User: The target is a glycosyltransferase 2-like domain-containing protein from Treponema.

Target sequence: MNNSPIVSILMPTYNHEKYISQAIESVLAQETSYRYELLIHDDKSTDTTLKIAQEYAKKYPDKIFLLTEKENQGLLKSYKKLIGYSKGKYLAILESDDYWIDKNKLQMQIDFLENNYDYGIVAGDIRNIDENGNTITPPA

Starting minibinder: MAKIARFGESVRRSRSPDRTRLSALVAGGVIPLRPERIDPAFRRAGVPAELREALLEAWRRREARR

Backbone model:
């Protein structure tokens, strides 16, 4: 495990050209001493999502790794593939239409788990928004 | 049983209807690959067996590298 990232960030994506840049940028904006890998799985998008993901993977080849498909497989299989390629001690999930706000999120959450082995999950606070970015109350 | 702590805010768009039980359970969070601590909680939460098996296999690969 000495050369492995400590966390694999799993980003399934499908037809999220409007959102994926913000999602990726929120990972890149993380301020952390921990090594991470961002695994993006494009499930055969029909919009420009794949082109955007390819450009990021080229720009950050030591952090961002792109998996593609010849045909759409669905979200369950997308996660299965992402998990199968992951190398991190920890897994984080960031779907391509979500984003992280706290630039210290990975540092704090991983520090917590490294010092509190009896915890199985650390969760984040969630702000729910609509397609236009307006805060909403989530469904129950 | 997995203990849960909450910090490190994320934004979620509610219009994503295809979320798995895994993504809903771990929303905005980080999980360690510890099958003895996570599989019972994931089973109770309804995480599909296919994903739980993938997580266990990922853990086995990490142990084999030791």
């Amino acid at each position: 495990m000495n050369n492995s990232p400590i966390v694999s960030i799993l980003m399934p994506t499908y037809n999220h050209e409007k959102y994926i840049s913000q999602a990726i940028e929120s990972v890149l904006a993380q301020e952390t001493s921990y090594r991470y890998e961002l695994l993006i799985h494009d499930d055969k998008s029909t919009d420009t999502t794949l082109k955007i993901a390819q450009e990021y993977a080229k720009k950050y080849p030591d952090k961002i790794f792109l998996l593609t498909e010849k045909e759409n497989q669905g979200l369950l299989k997308s996660y299965k593939k992402l998990i199968g390629y992951s190398k991190g001690k920890y897994l984080a999930i960031l779907e391509s239409d979500d984003y992280w706000i706290d630039k210290n999120k990975l540092q704090m959450q991983i520090d917590f788990l490294e010092n509190n082995y009896d915890y199985g999950i650390v969760a984040g606070d969630i702000r729910n928004i609509d397609e236009n970015g307006n805060t909403i109350t989530p469904p129950a | 049983m997995a203990k849960i702590a909450r910090f490190g805010e994320s934004v979620r768009r509610s219009r994503s209807p295809d979320r798995t039980r895994l993504s809903a359970l771990v929303a905005g969070g980080v999980i360690p690959l510890r099958p003895e601590r996570i599989d019972p909680a994931f089973r109770r939460a309804g995480v599909p067996a296919e994903l739980r098996e993938a997580l266990l296999e990922a853990w086995r690969r990490r142990e084999a590298r030791r």

Reply: All structures and binding changes here are computed predictions, not experimental observations.

User: What does p.Ala5Ile/p.Leu22Gln do to the binder?

Reply: This mutant is predicted to bind worse. Ala5, in the first strand, lies against target Phe112 and Tyr119, while Leu22, in the first helix, meets target Ile93. The mutant cannot be placed reliably, so its contacts are unknown. Isoleucine may crowd the strand, or polar glutamine may suit a hydrophobic patch poorly. The starting sequence remains the working design.

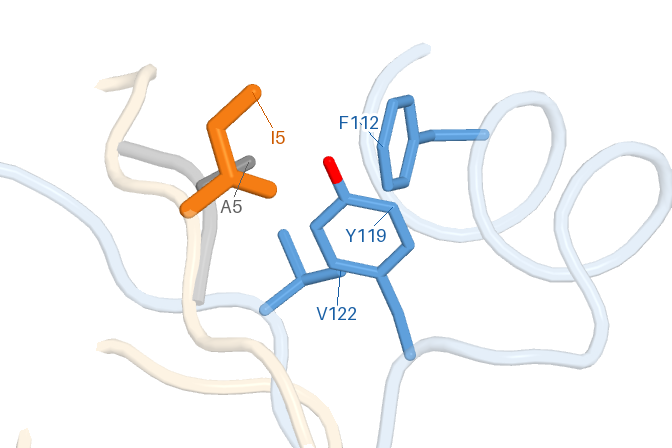
Close-up of p.Ala5Ile with target Phe112, Tyr119 and Val122, with the old side chain gray, the new one orange and target residues blue. Here and below, any dashes link polar atoms that lie close in one sampled model; the text counts only contacts that most of the models share.

User: And p.Lys3Glu/p.Arg15His?

Reply: Predicted binding is about the same, so neither is kept. Glu3 gives up lysine's salt bridge to target Asp118 but still rests on Tyr119 and keeps a backbone hydrogen bond to Gly120. In a loop, His15 loses arginine's salt bridge to target Asp97. Both charge pairs seem dispensable here.

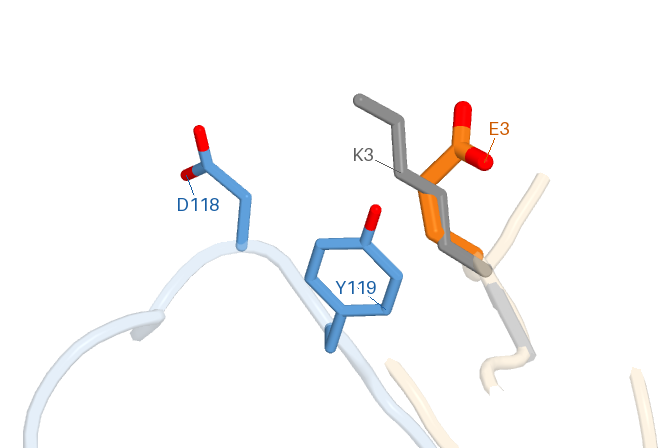
The p.Lys3Glu site with target Asp118 and Tyr119.

User: What about p.Thr20Ser?

Reply: It is expected to make little difference and is set aside. This loop threonine touches target Leu75 and Tyr79. Serine, a methyl group smaller, reaches only Tyr79, suggesting that the Leu75 contact adds little.

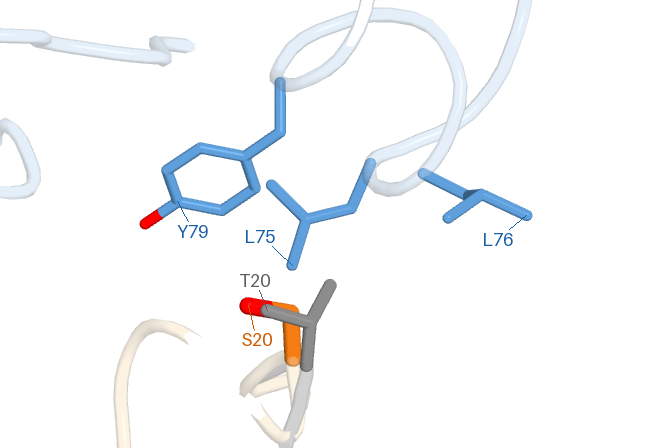
The p.Thr20Ser site with target Leu75, Leu76 and Tyr79.

User: How does p.Glu9Ser/p.Val11Phe fare?

Reply: It comes out level in the prediction and is not adopted. Loop residue 9 loses its salt bridge to target Arg127 but still touches Ile101. In the second strand, Phe11 keeps valine's contacts with target Tyr99, Ile101 and Ile129 and also reaches Arg127. The loss and gain may cancel, or both may be minor.

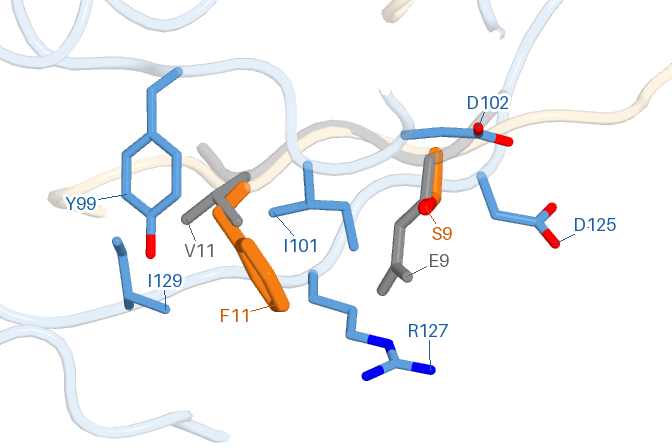
Close-up of p.Glu9Ser/p.Val11Phe with target Tyr99, Ile101, Arg127 and Ile129.

User: What happens with p.Val30Ser?

Reply: The mutant is expected to be a weaker binder, so valine stays. Val30, in the third strand, nestles against target Tyr90, Gln109 and Leu113 and pairs its backbone with Val122. Serine holds none of these contacts, and the binder shifts. A branched hydrophobic side chain probably both fills this spot and steadies the strand.

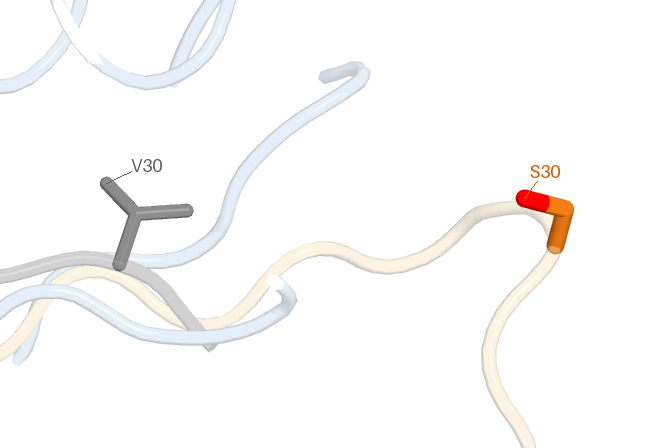
Close-up of p.Val30Ser, with the old binder laid onto the new pose.

User: And p.Ala5Ser/p.Arg6Trp?

Reply: Modelled binding hardly moves, and the working design stands. Ser5 only grazes target Phe112 and no longer shows alanine's backbone bonds to Ile121 and Ala123. Trp6 leans on target Asp125, whereas arginine touched Ala123. A small polar residue seems tolerable at position 5, though tryptophan could be compensating.

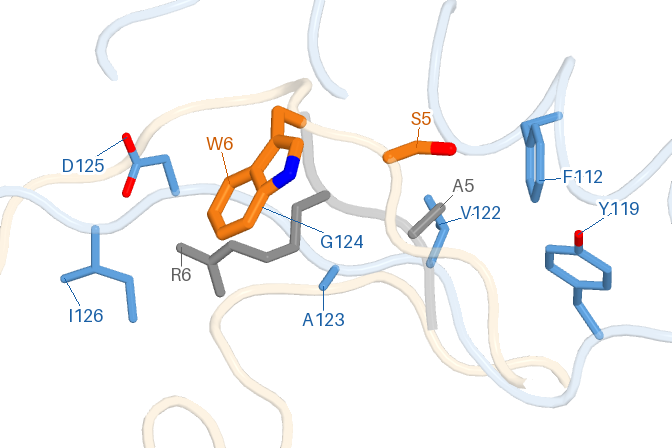
Close-up of p.Ala5Ser/p.Arg6Trp with target Phe112, Ala123 and Asp125.

User: What does p.Ile31Val do?

Reply: No real change is predicted, so Ile31 remains. The shorter valine loses side-chain contact with target Leu91 but keeps the backbone bond to it and still touches Ile121. Either branched residue appears to serve the third strand.

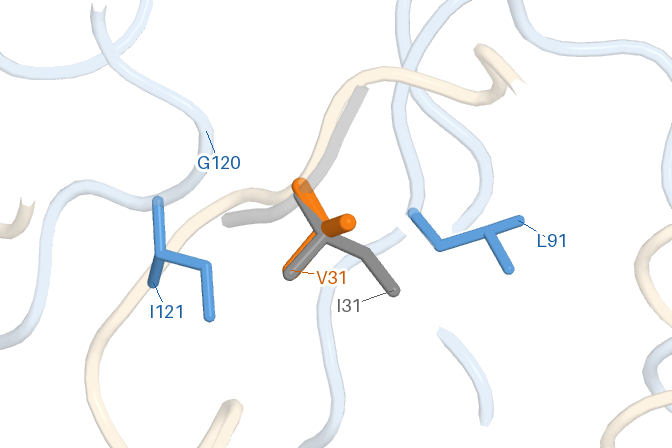
The p.Ile31Val site with target Leu91, Gly120 and Ile121.

User: How about p.Phe42Leu/p.Arg61Ala?

Reply: The pair is predicted to bind about as well as the working design and is not retained. Phe42, in the second helix, just brushes target Ile121, and leucine makes no lasting contact. Ala61, in the third helix, loses arginine's hydrogen bonds to the backbone of target Gly84 and Ser86. These contacts look expendable, though rearrangements elsewhere may offset their loss.

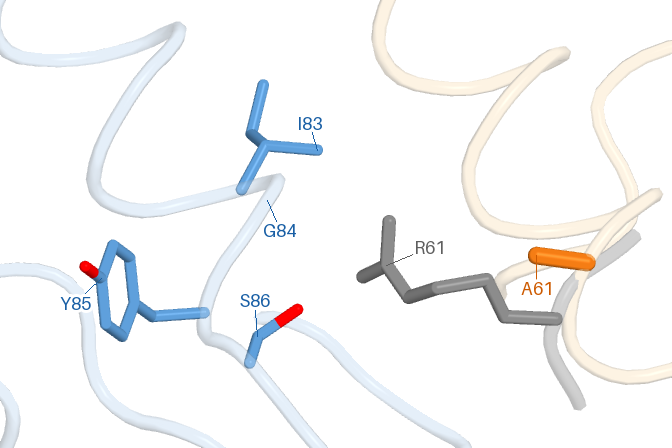
The p.Arg61Ala site with target Gly84 and Ser86.

User: And p.Leu51Lys?

Reply: This is expected to hurt binding and is rejected. Leu51, in the third helix, sits against target Leu76, Tyr79 and Lys80. No dependable placement emerges for the mutant, but a positive charge on a largely hydrophobic patch, beside another lysine, is a plausible cause.

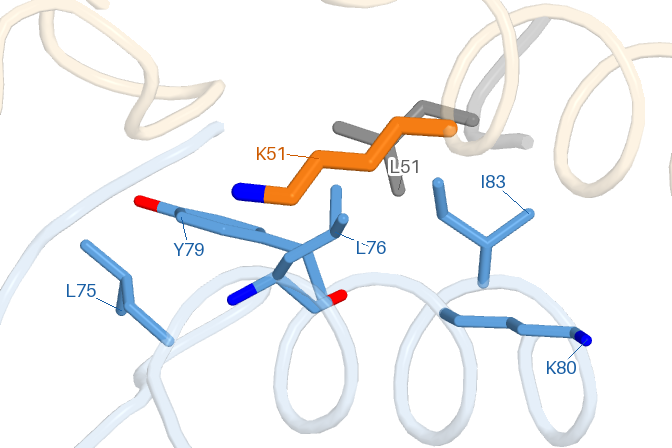
Close-up of p.Leu51Lys, laid onto the earlier design's pose, with target Leu76, Tyr79 and Lys80.

User: What comes of p.Ala41Leu?

Reply: It is predicted to bind more tightly and becomes the working design. Ala41, in the second helix, has no stable target contact, and leucine only skims target Gly120, which hardly explains the gain. Elsewhere, binder Lys3 and Gly8 gain backbone bonds to target Asp118 and Asp125, and binder Ile4 meets Ile121. Leucine may act indirectly, by settling the first strand.

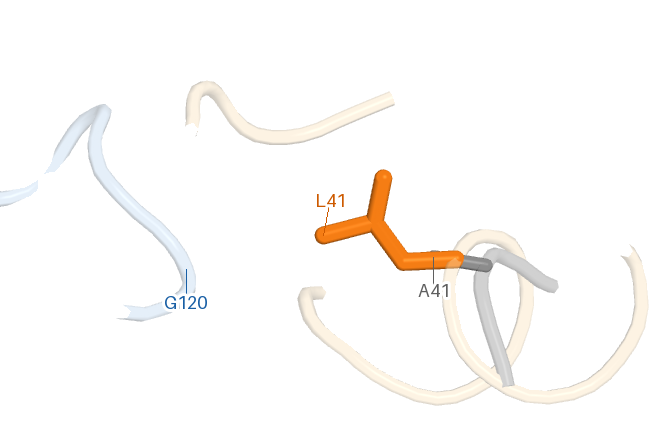
The p.Ala41Leu site with target Gly120.

User: What about p.Ala24Arg/p.Ala27Gly?

Reply: The mutant comes out ahead in the prediction, and both mutations join the working design. Position 24, in the first helix, has no persistent target contact as either residue. Gly27, in the following loop, keeps a backbone bond to target Gly124 but loses alanine's contact with Ile126. These contacts do not explain the result. Glycine might ease the turn, but neither mutation can be credited alone.

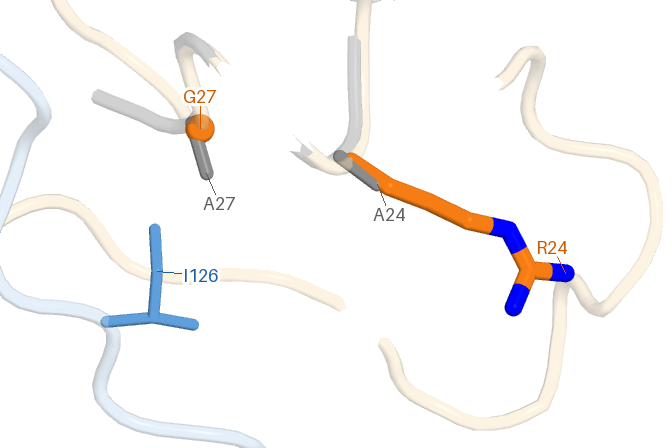
Close-up of p.Ala24Arg/p.Ala27Gly with target Ile126.

User: And p.Arg37Leu?

Reply: It is expected to be a stronger binder and is carried forward. Arg37, in the second helix, hydrogen-bonds to the backbone of target Tyr117. Leucine instead lies against Asp118 and Gly120. Glycine leaves its backbone exposed, so a compact nonpolar side chain may fit closely there. Farther away, binder Ser10 gains contacts with target Ile101 and Lys105, which could also contribute.

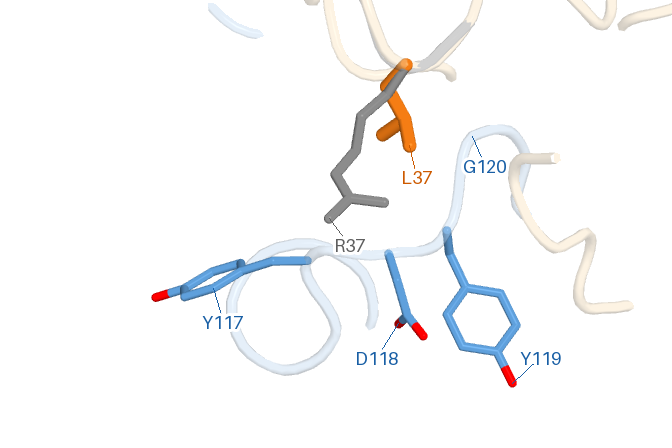
The p.Arg37Leu site with target Tyr117, Asp118 and Gly120.

User: What does p.Leu37Phe do at the same position?

Reply: It comes out behind in the prediction, so Leu37 stays. Phenylalanine still touches target Asp118 and Gly120 and adds Tyr119, but neighboring binder Ile38 loses contact with Gly120 while Leu41 gains it. The rigid ring may seat the helix less well despite its wider reach.

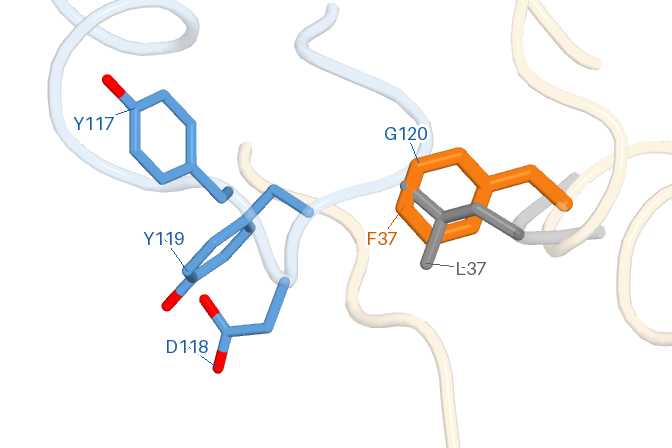
The p.Leu37Phe site with target Asp118, Tyr119 and Gly120.

User: How does p.Ser23Arg fare?

Reply: The mutant is predicted to bind more weakly and is dropped. Ser23, in the first helix, hydrogen-bonds to target Glu95. Arginine forms salt bridges with Glu95, Asp97 and Asp98, which looks attractive, but binder Ser10 and Val11 lose backbone bonds to target Ile101 and Arg127. The bulky side chain may disturb that pairing, and stripping water from charged groups can cancel what salt bridges offer.

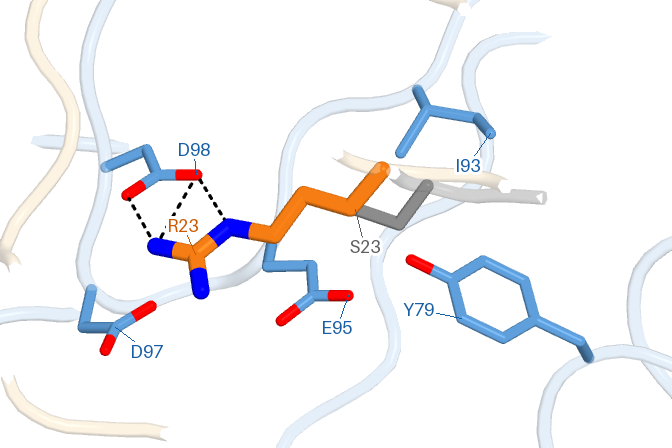
The p.Ser23Arg site with target Glu95, Asp97 and Asp98.

User: And p.Lys3Ala?

Reply: It is predicted to bind far worse, so lysine is retained. Lys3 forms a salt bridge with target Asp118, lies along Tyr119 and makes backbone bonds to Asp118, Gly120 and Ile121. Alanine keeps none of this. Since glutamate was tolerated in an earlier double mutant, what matters is probably a side chain long enough to cover Tyr119 and hold the strand down, more than positive charge.

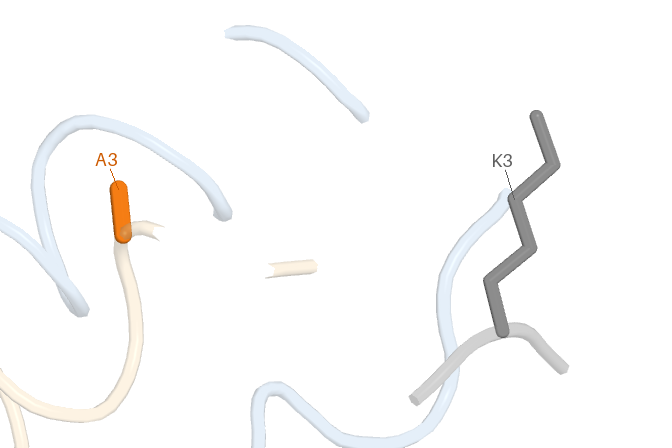
Close-up of p.Lys3Ala, with the old binder laid onto the new pose.

User: What happens with p.Phe7His?

Reply: The mutation is expected to hurt binding and is not kept. Phe7, in the first strand, fits among target Met108, Gln109, Phe112 and Val122. Histidine retains Val122 and gains a backbone hydrogen bond to Gln109, but loses Met108 and Phe112. Its smaller, more polar ring likely fills this hydrophobic site poorly.

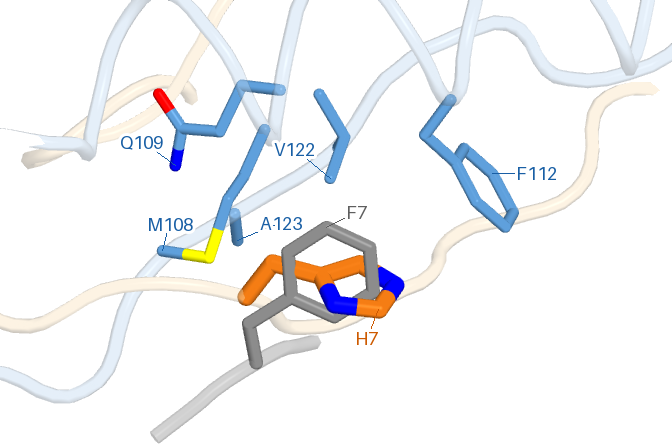
The p.Phe7His site with target Met108, Gln109, Phe112 and Val122.

User: And p.Ala2Val?

Reply: Weaker binding is predicted, so alanine stays. Ala2, just before the first strand, lightly touches target Asp118 and Gly120. Valine makes firmer contact with Gly120, but binder Lys3 loses its backbone bond to Asp118, and the Ser10 contacts rearrange. The extra bulk may nudge the strand out of place.

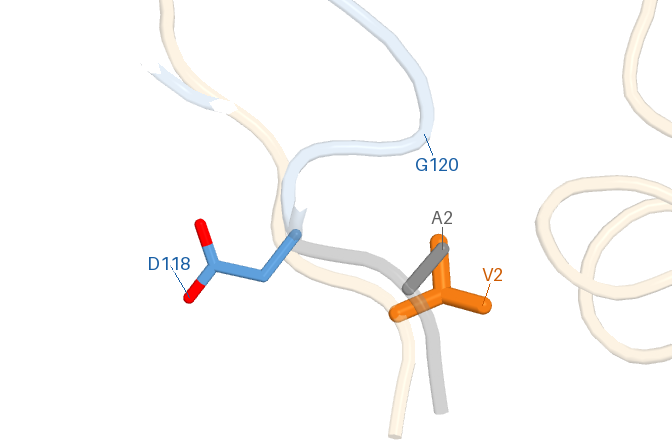
The p.Ala2Val site with target Asp118 and Gly120.

User: Which design is best overall?

Reply: The working design with p.Ala24Arg/p.Ala27Gly/p.Arg37Leu/p.Ala41Leu is predicted to bind far better than the start, with a confidently modelled interface.

Final sequence: MAKIARFGESVRRSRSPDRTRLSRLVGGGVIPLRPELIDPLFRRAGVPAELREALLEAWRRREARR

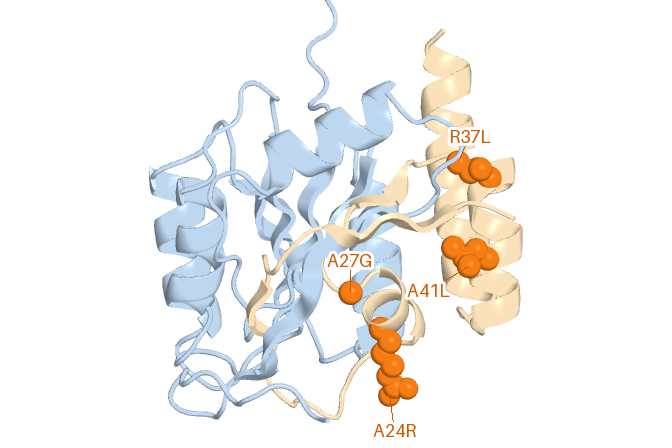
The whole final complex, with the target pale blue, the binder pale orange and side chains that differ from the start as orange spheres.

User: What does this target want from a binder?

Reply: The predictions favor backbone pairing with the target stretch from Asp118 to Ile129, supported by well-fitted hydrophobic side chains. On the binder, that means Phe7 against target Met108 and Phe112, Val30 against Tyr90 and Leu113, and Leu51 against Leu76 and Tyr79. Position 3 appears to need a long side chain over target Tyr119. Leucine is favored at binder positions 37 and 41, near target Gly120 and Ile121, as is Arg24 together with Gly27, for unclear reasons.

The predictions disfavor polar replacements at 7, 30 and 51, alanine at 3, and extra bulk such as Val2, Arg23 or Phe37. Keeping position 5 small and position 22 hydrophobic is prudent, although the evidence comes from a double mutant. Binder positions 20 and 31 tolerate slightly smaller residues. Added salt bridges are no guarantee of better predicted binding, and shape seems to matter more here than charge.